# Fitting an antibody to the F subunit of a vacuolar ATPase

How does an antibody cover a surface that is part oily and part charged? Nonpolar side chains need close-fitting neighbors, while polar groups need partners to replace the water they lose. That is the problem posed by this site on the vacuolar H+-transporting two-sector ATPase F subunit from Actinomycetes.

Target sequence: MGRVAVIGERDLVTGWSLAGALVCPAEDPEQVRRAWRDLGPEVTVVILTAAADRSLGSGRVGRPLTVVIPE

Starting antibody Fv: VH: QVQLVQSGAEVKKPGSSVKVSCKASGYSFTTSVISWVRQAPGQGLEYLGIISPLVRLTNYNEKFKGRVTITADKSTSTAYMELSSLRSEDTAVYYCARYIVQTRGMYNAMDVWGQGTMVTVSS VL: DVVMTQSPLSLPVTLGQPASISCRSSQSLVDGNGINQLYWFQQRPGQSPRRLIYKASNRDSGVPDRFSGSGSGTDFTLKISRVEAEDVGVYYCMQMIQWPITFGQGTKLEIK

Structure prediction before any mutation:
Amino acid sequence: MGRVAVIGERDLVTGWSLAGALVCPAEDPEQVRRAWRDLGPEVTVVILTAAADRSLGSGRVGRPLTVVIPE
Amino acid sequence: QVQLVQSGAEVKKPGSSVKVSCKASGYSFTTSVISWVRQAPGQGLEYLGIISPLVRLTNYNEKFKGRVTITADKSTSTAYMELSSLRSEDTAVYYCARYIVQTRGMYNAMDVWGQGTMVTVSS
Amino acid sequence: DVVMTQSPLSLPVTLGQPASISCRSSQSLVDGNGINQLYWFQQRPGQSPRRLIYKASNRDSGVPDRFSGSGSGTDFTLKISRVEAEDVGVYYCMQMIQWPITFGQGTKLEIK
Repeated sequence: MGRVAVIGERDLVTGWSLAGALVCPAEDPEQVRRAWRDLGPEVTVVILTAAADRSLGSGRVGRPLTVVIPE
Repeated sequence: QVQLVQSGAEVKKPGSSVKVSCKASGYSFTTSVISWVRQAPGQGLEYLGIISPLVRLTNYNEKFKGRVTITADKSTSTAYMELSSLRSEDTAVYYCARYIVQTRGMYNAMDVWGQGTMVTVSS
Repeated sequence: DVVMTQSPLSLPVTLGQPASISCRSSQSLVDGNGINQLYWFQQRPGQSPRRLIYKASNRDSGVPDRFSGSGSGTDFTLKISRVEAEDVGVYYCMQMIQWPITFGQGTKLEIK
């Protein structure tokens, strides 16, 4: 259906491109927020590193579904 | 201990399908991608495709497009590879292997392999 | 597709002597983090492949220190400093820089 994106530290997320995910490296909270904001409408699921999840907080009602990678 | 255990050997006729299972144990199944690789007798290794069980995201080698389907069942920690329209050149040992995408500092390509499943296609 | 070329394809070695296997890729295997996405596997007769070396030069746990990997970019080498009888088998390099993931042809190591 839609695409899967992954947001987080480059060394943790780069391998997801081989599984077909759109990789969005982000090393700090501002980069995470920018990556999140810039997601296209085709993205229906977002995988987040733990740090990326913390950067976005809890106010994501009505956003793409998210899945957090455990630390 | 971490293991990938595959289903048993199969003998198939040309034109049929085979579905090979790969059951993971000893780790959290959704932290990995499961890869499928085959090896014809006396030949090298050939990549079929991969699945992320976490989000059921798949990627296939174009060589097998339309004939291979890879699925996963999180509740049983099992991945499956189905190859259709079998031909004699599909005779091979089929392997599953994992890589961990979610472990910082761990490196990660195909560190654990299944024992292999021999599929023989003959008339 | 990234083409992986191994040499030699057949490697007879006297016990206790060194062995060296070359792997060349048709394009750079360096990823966006500066890491070489090159892996070495050993397949003993009748067994599944086993990973020996990850990211060009890192030995897996339980792999003897007589095995070492080196190289960067497009040229990589697996060395065995002193070959033992248990080292018989086929050795494969594999790249994970781009889809589809590809392997070298294999190098069959035998004791002469």

All structures and binding outcomes here are computed predictions, with no assay behind them. Binder residues are marked VH or VL and numbered sequentially along each chain; unmarked residues belong to the target. Each variant is built on the running best and compared with it.

## 1. VH positions 54, 55 and 102

What happens when VH takes L to G at position 54, V to L at position 55 and Q to G at position 102?

Result: Predicted affinity falls, and the start remains the running best.

Originally, VH L54 and VH V55 together cover W16, I47 and V67, while VH Q102 meets I69. The variant cannot be placed reliably, so its contacts are unknown. Lost hydrophobic coverage is plausible, but no single substitution can be blamed.

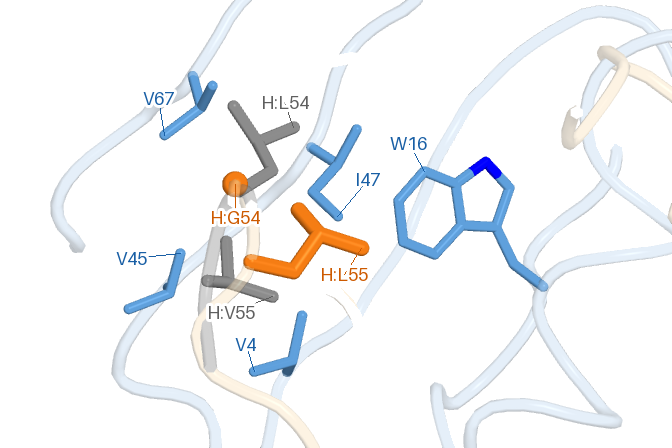
VH substitutions 54 and 55, overlaid on the earlier pose near W16, I47 and V67, with old side chains gray, new ones orange and target residues blue. The close-ups each come from a single predicted structure, whose polar contacts are dashed; a bond that most other predictions lack is treated as absent in the text.

## 2. VH positions 31, 33 and 106

How does VH fare with T to Y at position 31, V to M at position 33 and M to G at position 106?

Result: The predicted effect is positive, and all three carry forward.

VH T31 has no stable partner, whereas tyrosine reaches P70. VH V33 only grazes A19, whereas methionine lies against both W16 and A19. VH position 106 makes no lasting contact either way, and VL W99 now meets L18. Broader nonpolar coverage probably helps, though the credit belongs to the set.

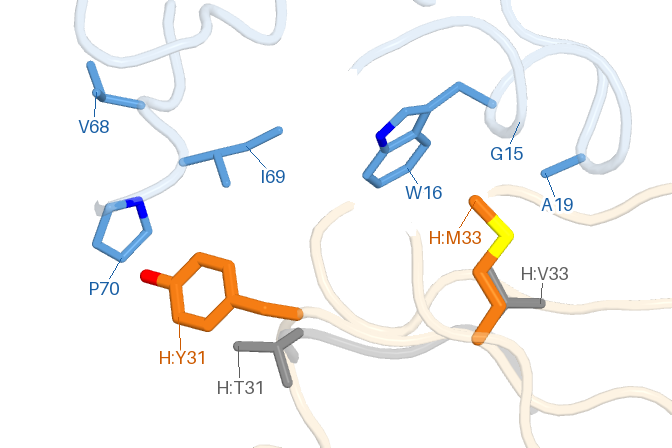
VH substitutions 31 and 33 beside W16, A19 and P70.

## 3. VH position 99

What does Y to T at position 99 of VH do?

Result: The variant is predicted to bind more tightly and becomes the running best.

The tyrosine rests on G15 and L18, while threonine just brushes L18. However, VH G106 gains a backbone hydrogen bond with D11, and VH Y107 settles against L18 as VL W99 leaves it. Removing the ring may let the CDR-H3 loop seat better.

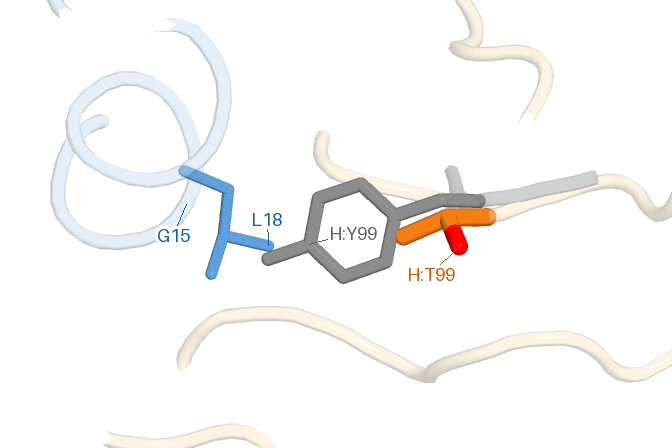
VH Y to T at position 99, with G15 and L18.

## 4. VH position 102

What about Q to G at position 102 of VH on its own?

Result: The calculation favors it, so the glycine stays.

Glutamine's contact with I69 gives way to a light touch on D11 and L12, and VL W99 gains a hydrogen bond to the L18 backbone. Glycine may allow a loop shape that side chains hinder. This also points to the other two substitutions as the trouble in variant 1, although the background differs.

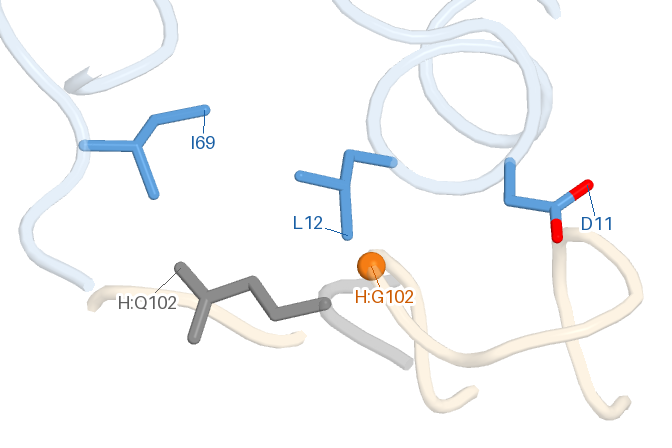
VH Q to G at position 102, with D11, L12 and I69.

## 5. VH positions 31 and 55, VL position 33

What follows from Y to L at position 31 and V to G at position 55 in VH, plus N to L at position 33 in VL?

Result: A predicted loss, and none is kept.

The smaller VH residues largely let go of I69, P70, I47 and V67. VL L33 lies against R10 and D11 but cannot make asparagine's hydrogen bond to T14. VL W99 also loses its bond to L18, although VH S52 gains one to W16. Any of the losses could contribute.

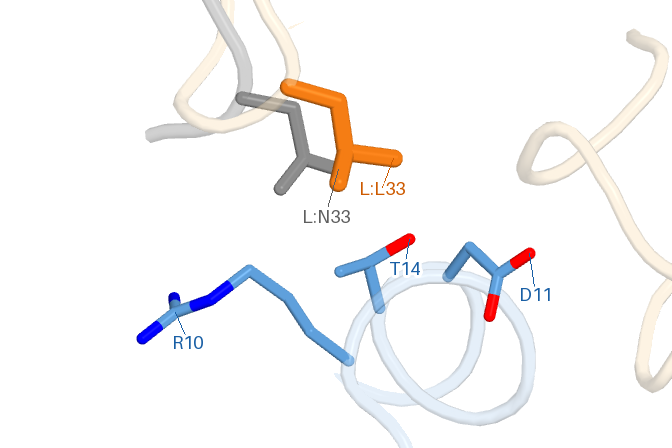
VL N to L at position 33, with R10, D11 and T14.

## 6. VH positions 103 and 107

How does VH respond to T to G at position 103 with Y to D at position 107?

Result: The pair is predicted to bind more weakly and is dropped.

VH position 103 is marginal before and after. VH Y107 covers T14, G15 and L18, but aspartate scarcely reaches G15, and the hydrogen bonds from VH G105 and VL W99 disappear. A short, charged side chain is probably a poor cover for this patch.

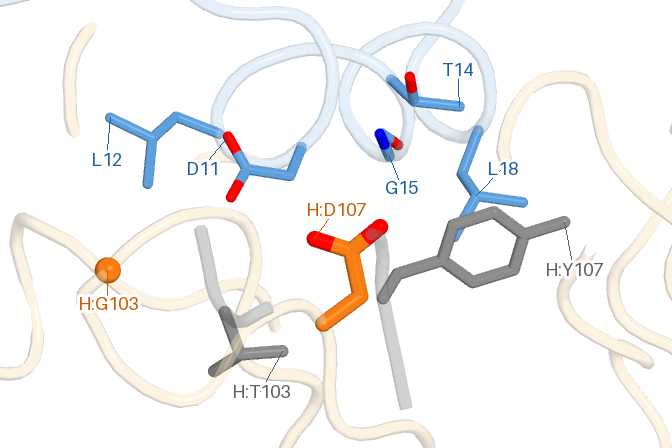
VH substitutions 103 and 107 near D11, T14, G15 and L18.

## 7. VH position 52

What is the effect of S to K at position 52 of VH?

Result: Predicted affinity falls sharply, and serine stays.

VH S52 sits directly against W16. With lysine, the calculation finds no dependable binding arrangement. The likely reason is that a long, charged side chain has no room beside the target's indole ring.

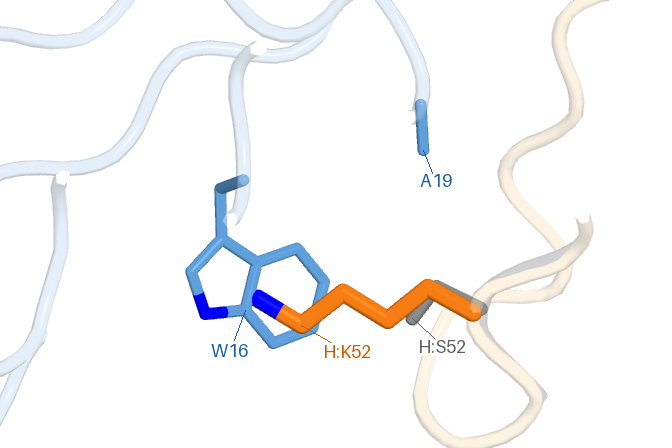
VH S to K at position 52, overlaid on the earlier pose near W16 and A19.

## 8. VH position 105

What comes of G to S at position 105 of VH?

Result: Predicted binding is essentially unchanged, and the running best keeps glycine.

The backbone of VH G105 hydrogen-bonds to D11, while serine makes no persistent contact. The contacts do not explain why losing that bond costs so little.

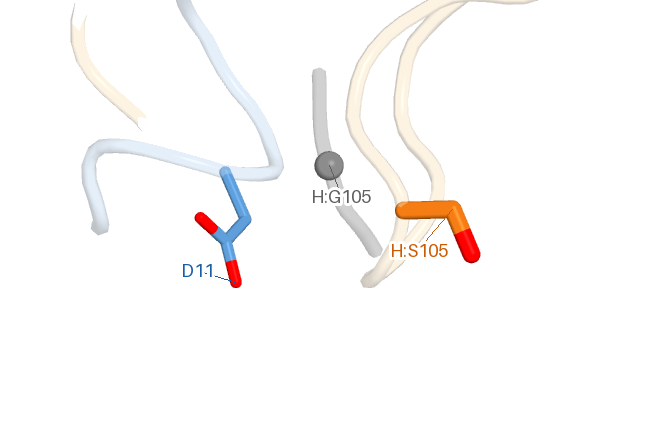
VH G to S at position 105, with D11.

## 9. VH positions 54, 55 and 107

What if VH takes L to W at position 54, V to I at position 55 and Y to H at position 107?

Result: The calculation disfavors the trio, which is set aside.

Tryptophan keeps leucine's partners and adds V68 and I69, while isoleucine trades V67 for V4 and W16. Histidine loses T14, VH Y31 loses I69, and VL W99 loses its hydrogen bond. Extra bulk may gain local contact at the expense of the overall fit.

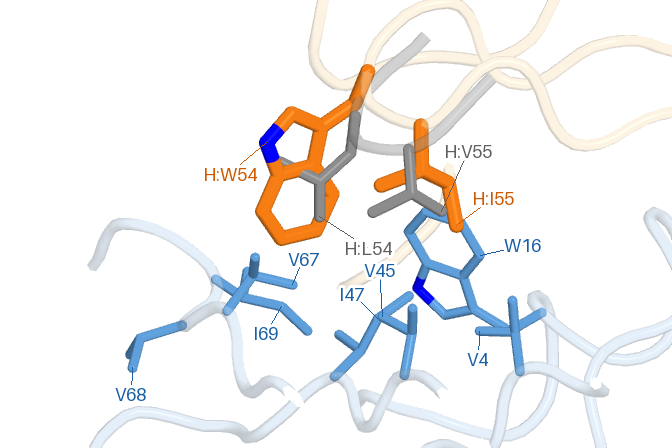
VH substitutions 54 and 55 among V4, W16, I47, V67 and I69.

## 10. VL positions 96 and 99

How do M to A at position 96 and W to S at position 99 play out in VL?

Result: Predicted affinity rises, and both join the running best.

Alanine gives up most of methionine's contact with L18, while serine preserves tryptophan's hydrogen bond to the L18 backbone. Elsewhere, VH G102 bonds to the L12 backbone, VH R104 leans on L12, and VL N33 bonds to the D11 backbone. Trimming the pair may let neighboring loops settle closer.

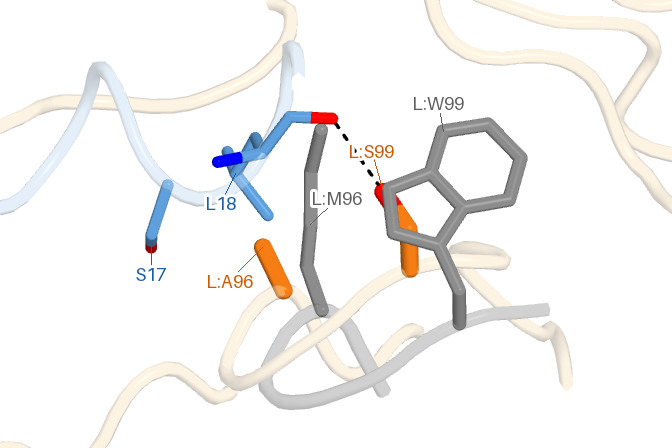
VL substitutions 96 and 99 beside S17 and L18.

## 11. VH position 50

Where does I to V at position 50 of VH lead?

Result: The predicted effect is neutral, so isoleucine remains.

Valine keeps A19 but loses L18, while VH M33 shifts from W16 and A19 onto L18. The flexible methionine may compensate for the missing carbon.

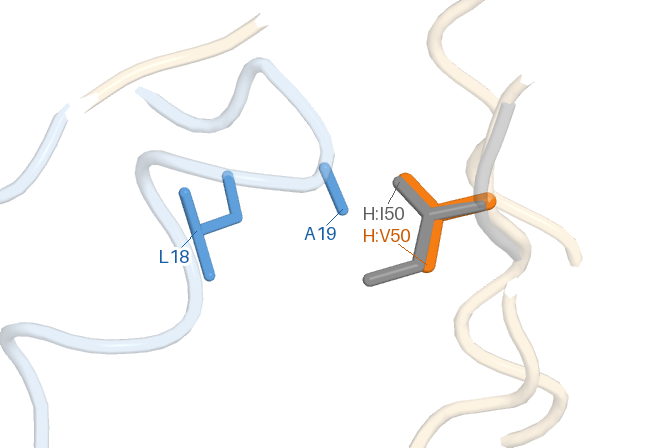
VH I to V at position 50, with L18 and A19.

## 12. VH position 102

How does G to D at position 102 of VH compare?

Result: The predicted effect is negative, and glycine is retained.

Glycine's backbone bond to L12 dwindles to a glancing contact. VH R104 loses both L12 and its salt bridge with D11, and VL N33 loses its bond to D11. Aspartate may restrict the loop, repel D11, or both.

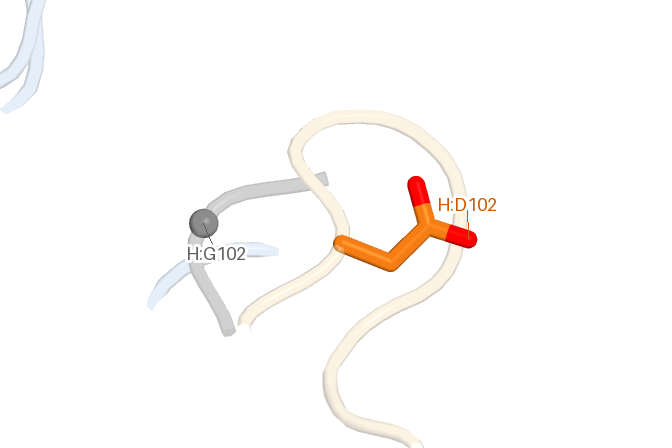
VH G to D at position 102, with the earlier binder overlaid on the new pose.

## 13. VH positions 33 and 57

What do M to F at position 33 and L to Q at position 57 bring to VH?

Result: Predicted affinity holds about level, and neither is adopted.

Phenylalanine retains W16 and A19 and adds G15. Glutamine gives up A21 but hydrogen-bonds to the backbones of A19 and G20. Meanwhile, VH G102 and VL N33 lose their bonds to the target backbone, so gains and losses may cancel.

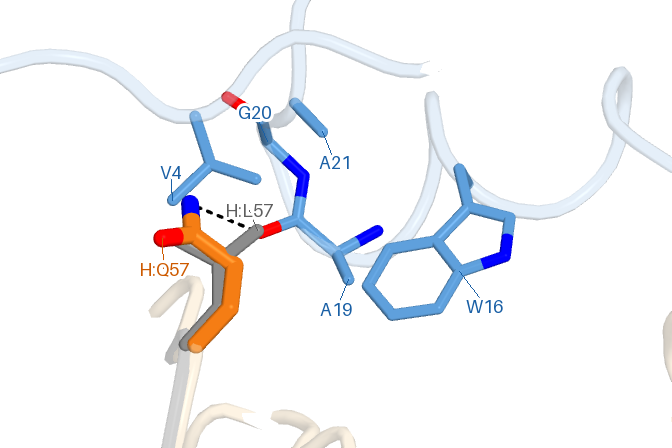
VH L to Q at position 57, with V4, A19, G20 and A21.

## 14. VH positions 52 and 99

What happens with S to A at position 52 and T to I at position 99 of VH?

Result: The calculation shows no clear preference, leaving the running best in place.

Alanine replaces serine's hydrogen bond to W16 with nonpolar contact. Isoleucine meets L18 more fully than threonine, while VH V101 loses W16. Both positions seem to tolerate modest nonpolar side chains, though opposing effects could be hidden.

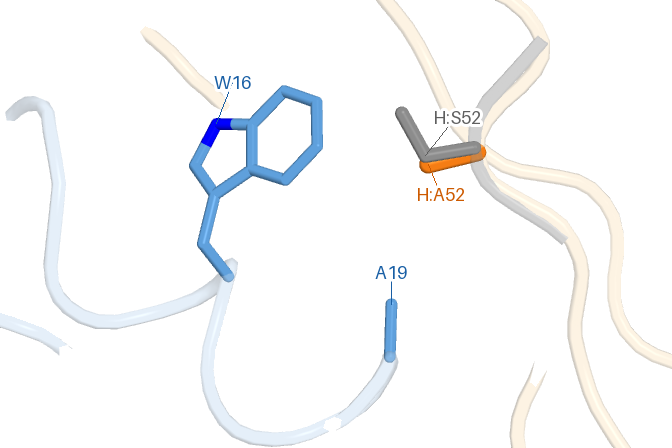
VH S to A at position 52, with W16 and A19.

## 15. VH positions 102 and 107

How does G to D at position 102 fare alongside Y to F at position 107, both in VH?

Result: This is a predicted loss, and neither carries forward.

Aspartate loses the backbone bond to L12, and VH R104 again loses its salt bridge. Phenylalanine keeps G15 and L18 but not T14. Variant 12 suggests that aspartate could suffice to explain the loss, leaving the role of the tyrosine hydroxyl unresolved.

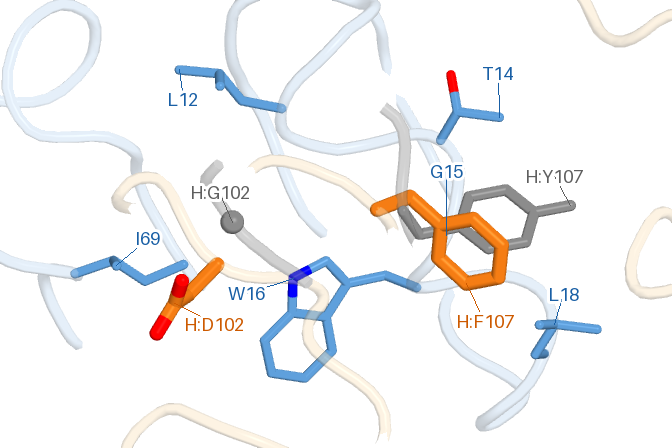
VH substitutions 102 and 107 near L12, T14, G15 and L18.

## What the target wants

Variant 10 ranks best overall, with a large predicted gain over the start. It combines the substitutions of variants 2, 3, 4 and 10.

Its sequence: VH: QVQLVQSGAEVKKPGSSVKVSCKASGYSFTYSMISWVRQAPGQGLEYLGIISPLVRLTNYNEKFKGRVTITADKSTSTAYMELSSLRSEDTAVYYCARTIVGTRGGYNAMDVWGQGTMVTVSS VL: DVVMTQSPLSLPVTLGQPASISCRSSQSLVDGNGINQLYWFQQRPGQSPRRLIYKASNRDSGVPDRFSGSGSGTDFTLKISRVEAEDVGVYYCMQAIQSPITFGQGTKLEIK

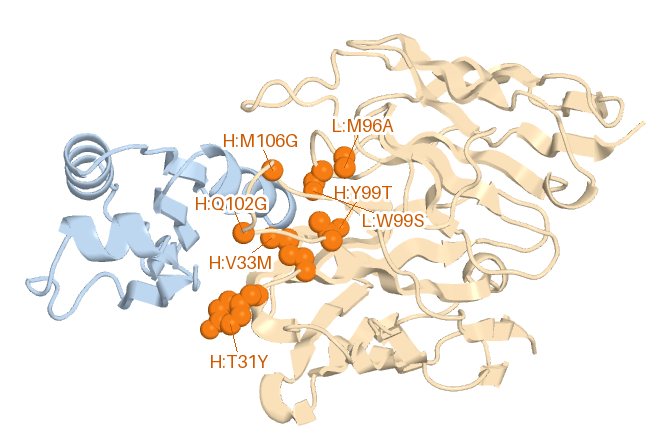
The final complex, with the target pale blue, the binder pale orange and side chains that differ from the start as orange spheres.

The predictions favor well-fitted nonpolar coverage: VH L54 and VH V55 over I47 and V67, VH M33 against W16 and A19, and aromatic rings at VH position 31 by P70 and VH position 107 by G15 and L18. Most of this evidence comes from grouped substitutions.

At the polar edge, they favor glycine at VH position 102, bonded to the L12 backbone, in an arrangement that pairs VH R104 with D11 and VL N33 with T14. They also favor compact residues around W16 and L18: serine or alanine at VH position 52, threonine or isoleucine at VH position 99, and VL A96 together with VL S99.

The calculations argue against lysine at VH position 52, tyrosine at VH position 99 and aspartate at VH position 102. Combinations that strip or enlarge the side chains at VH positions 54 and 55, or replace VH Y107, are also disfavored.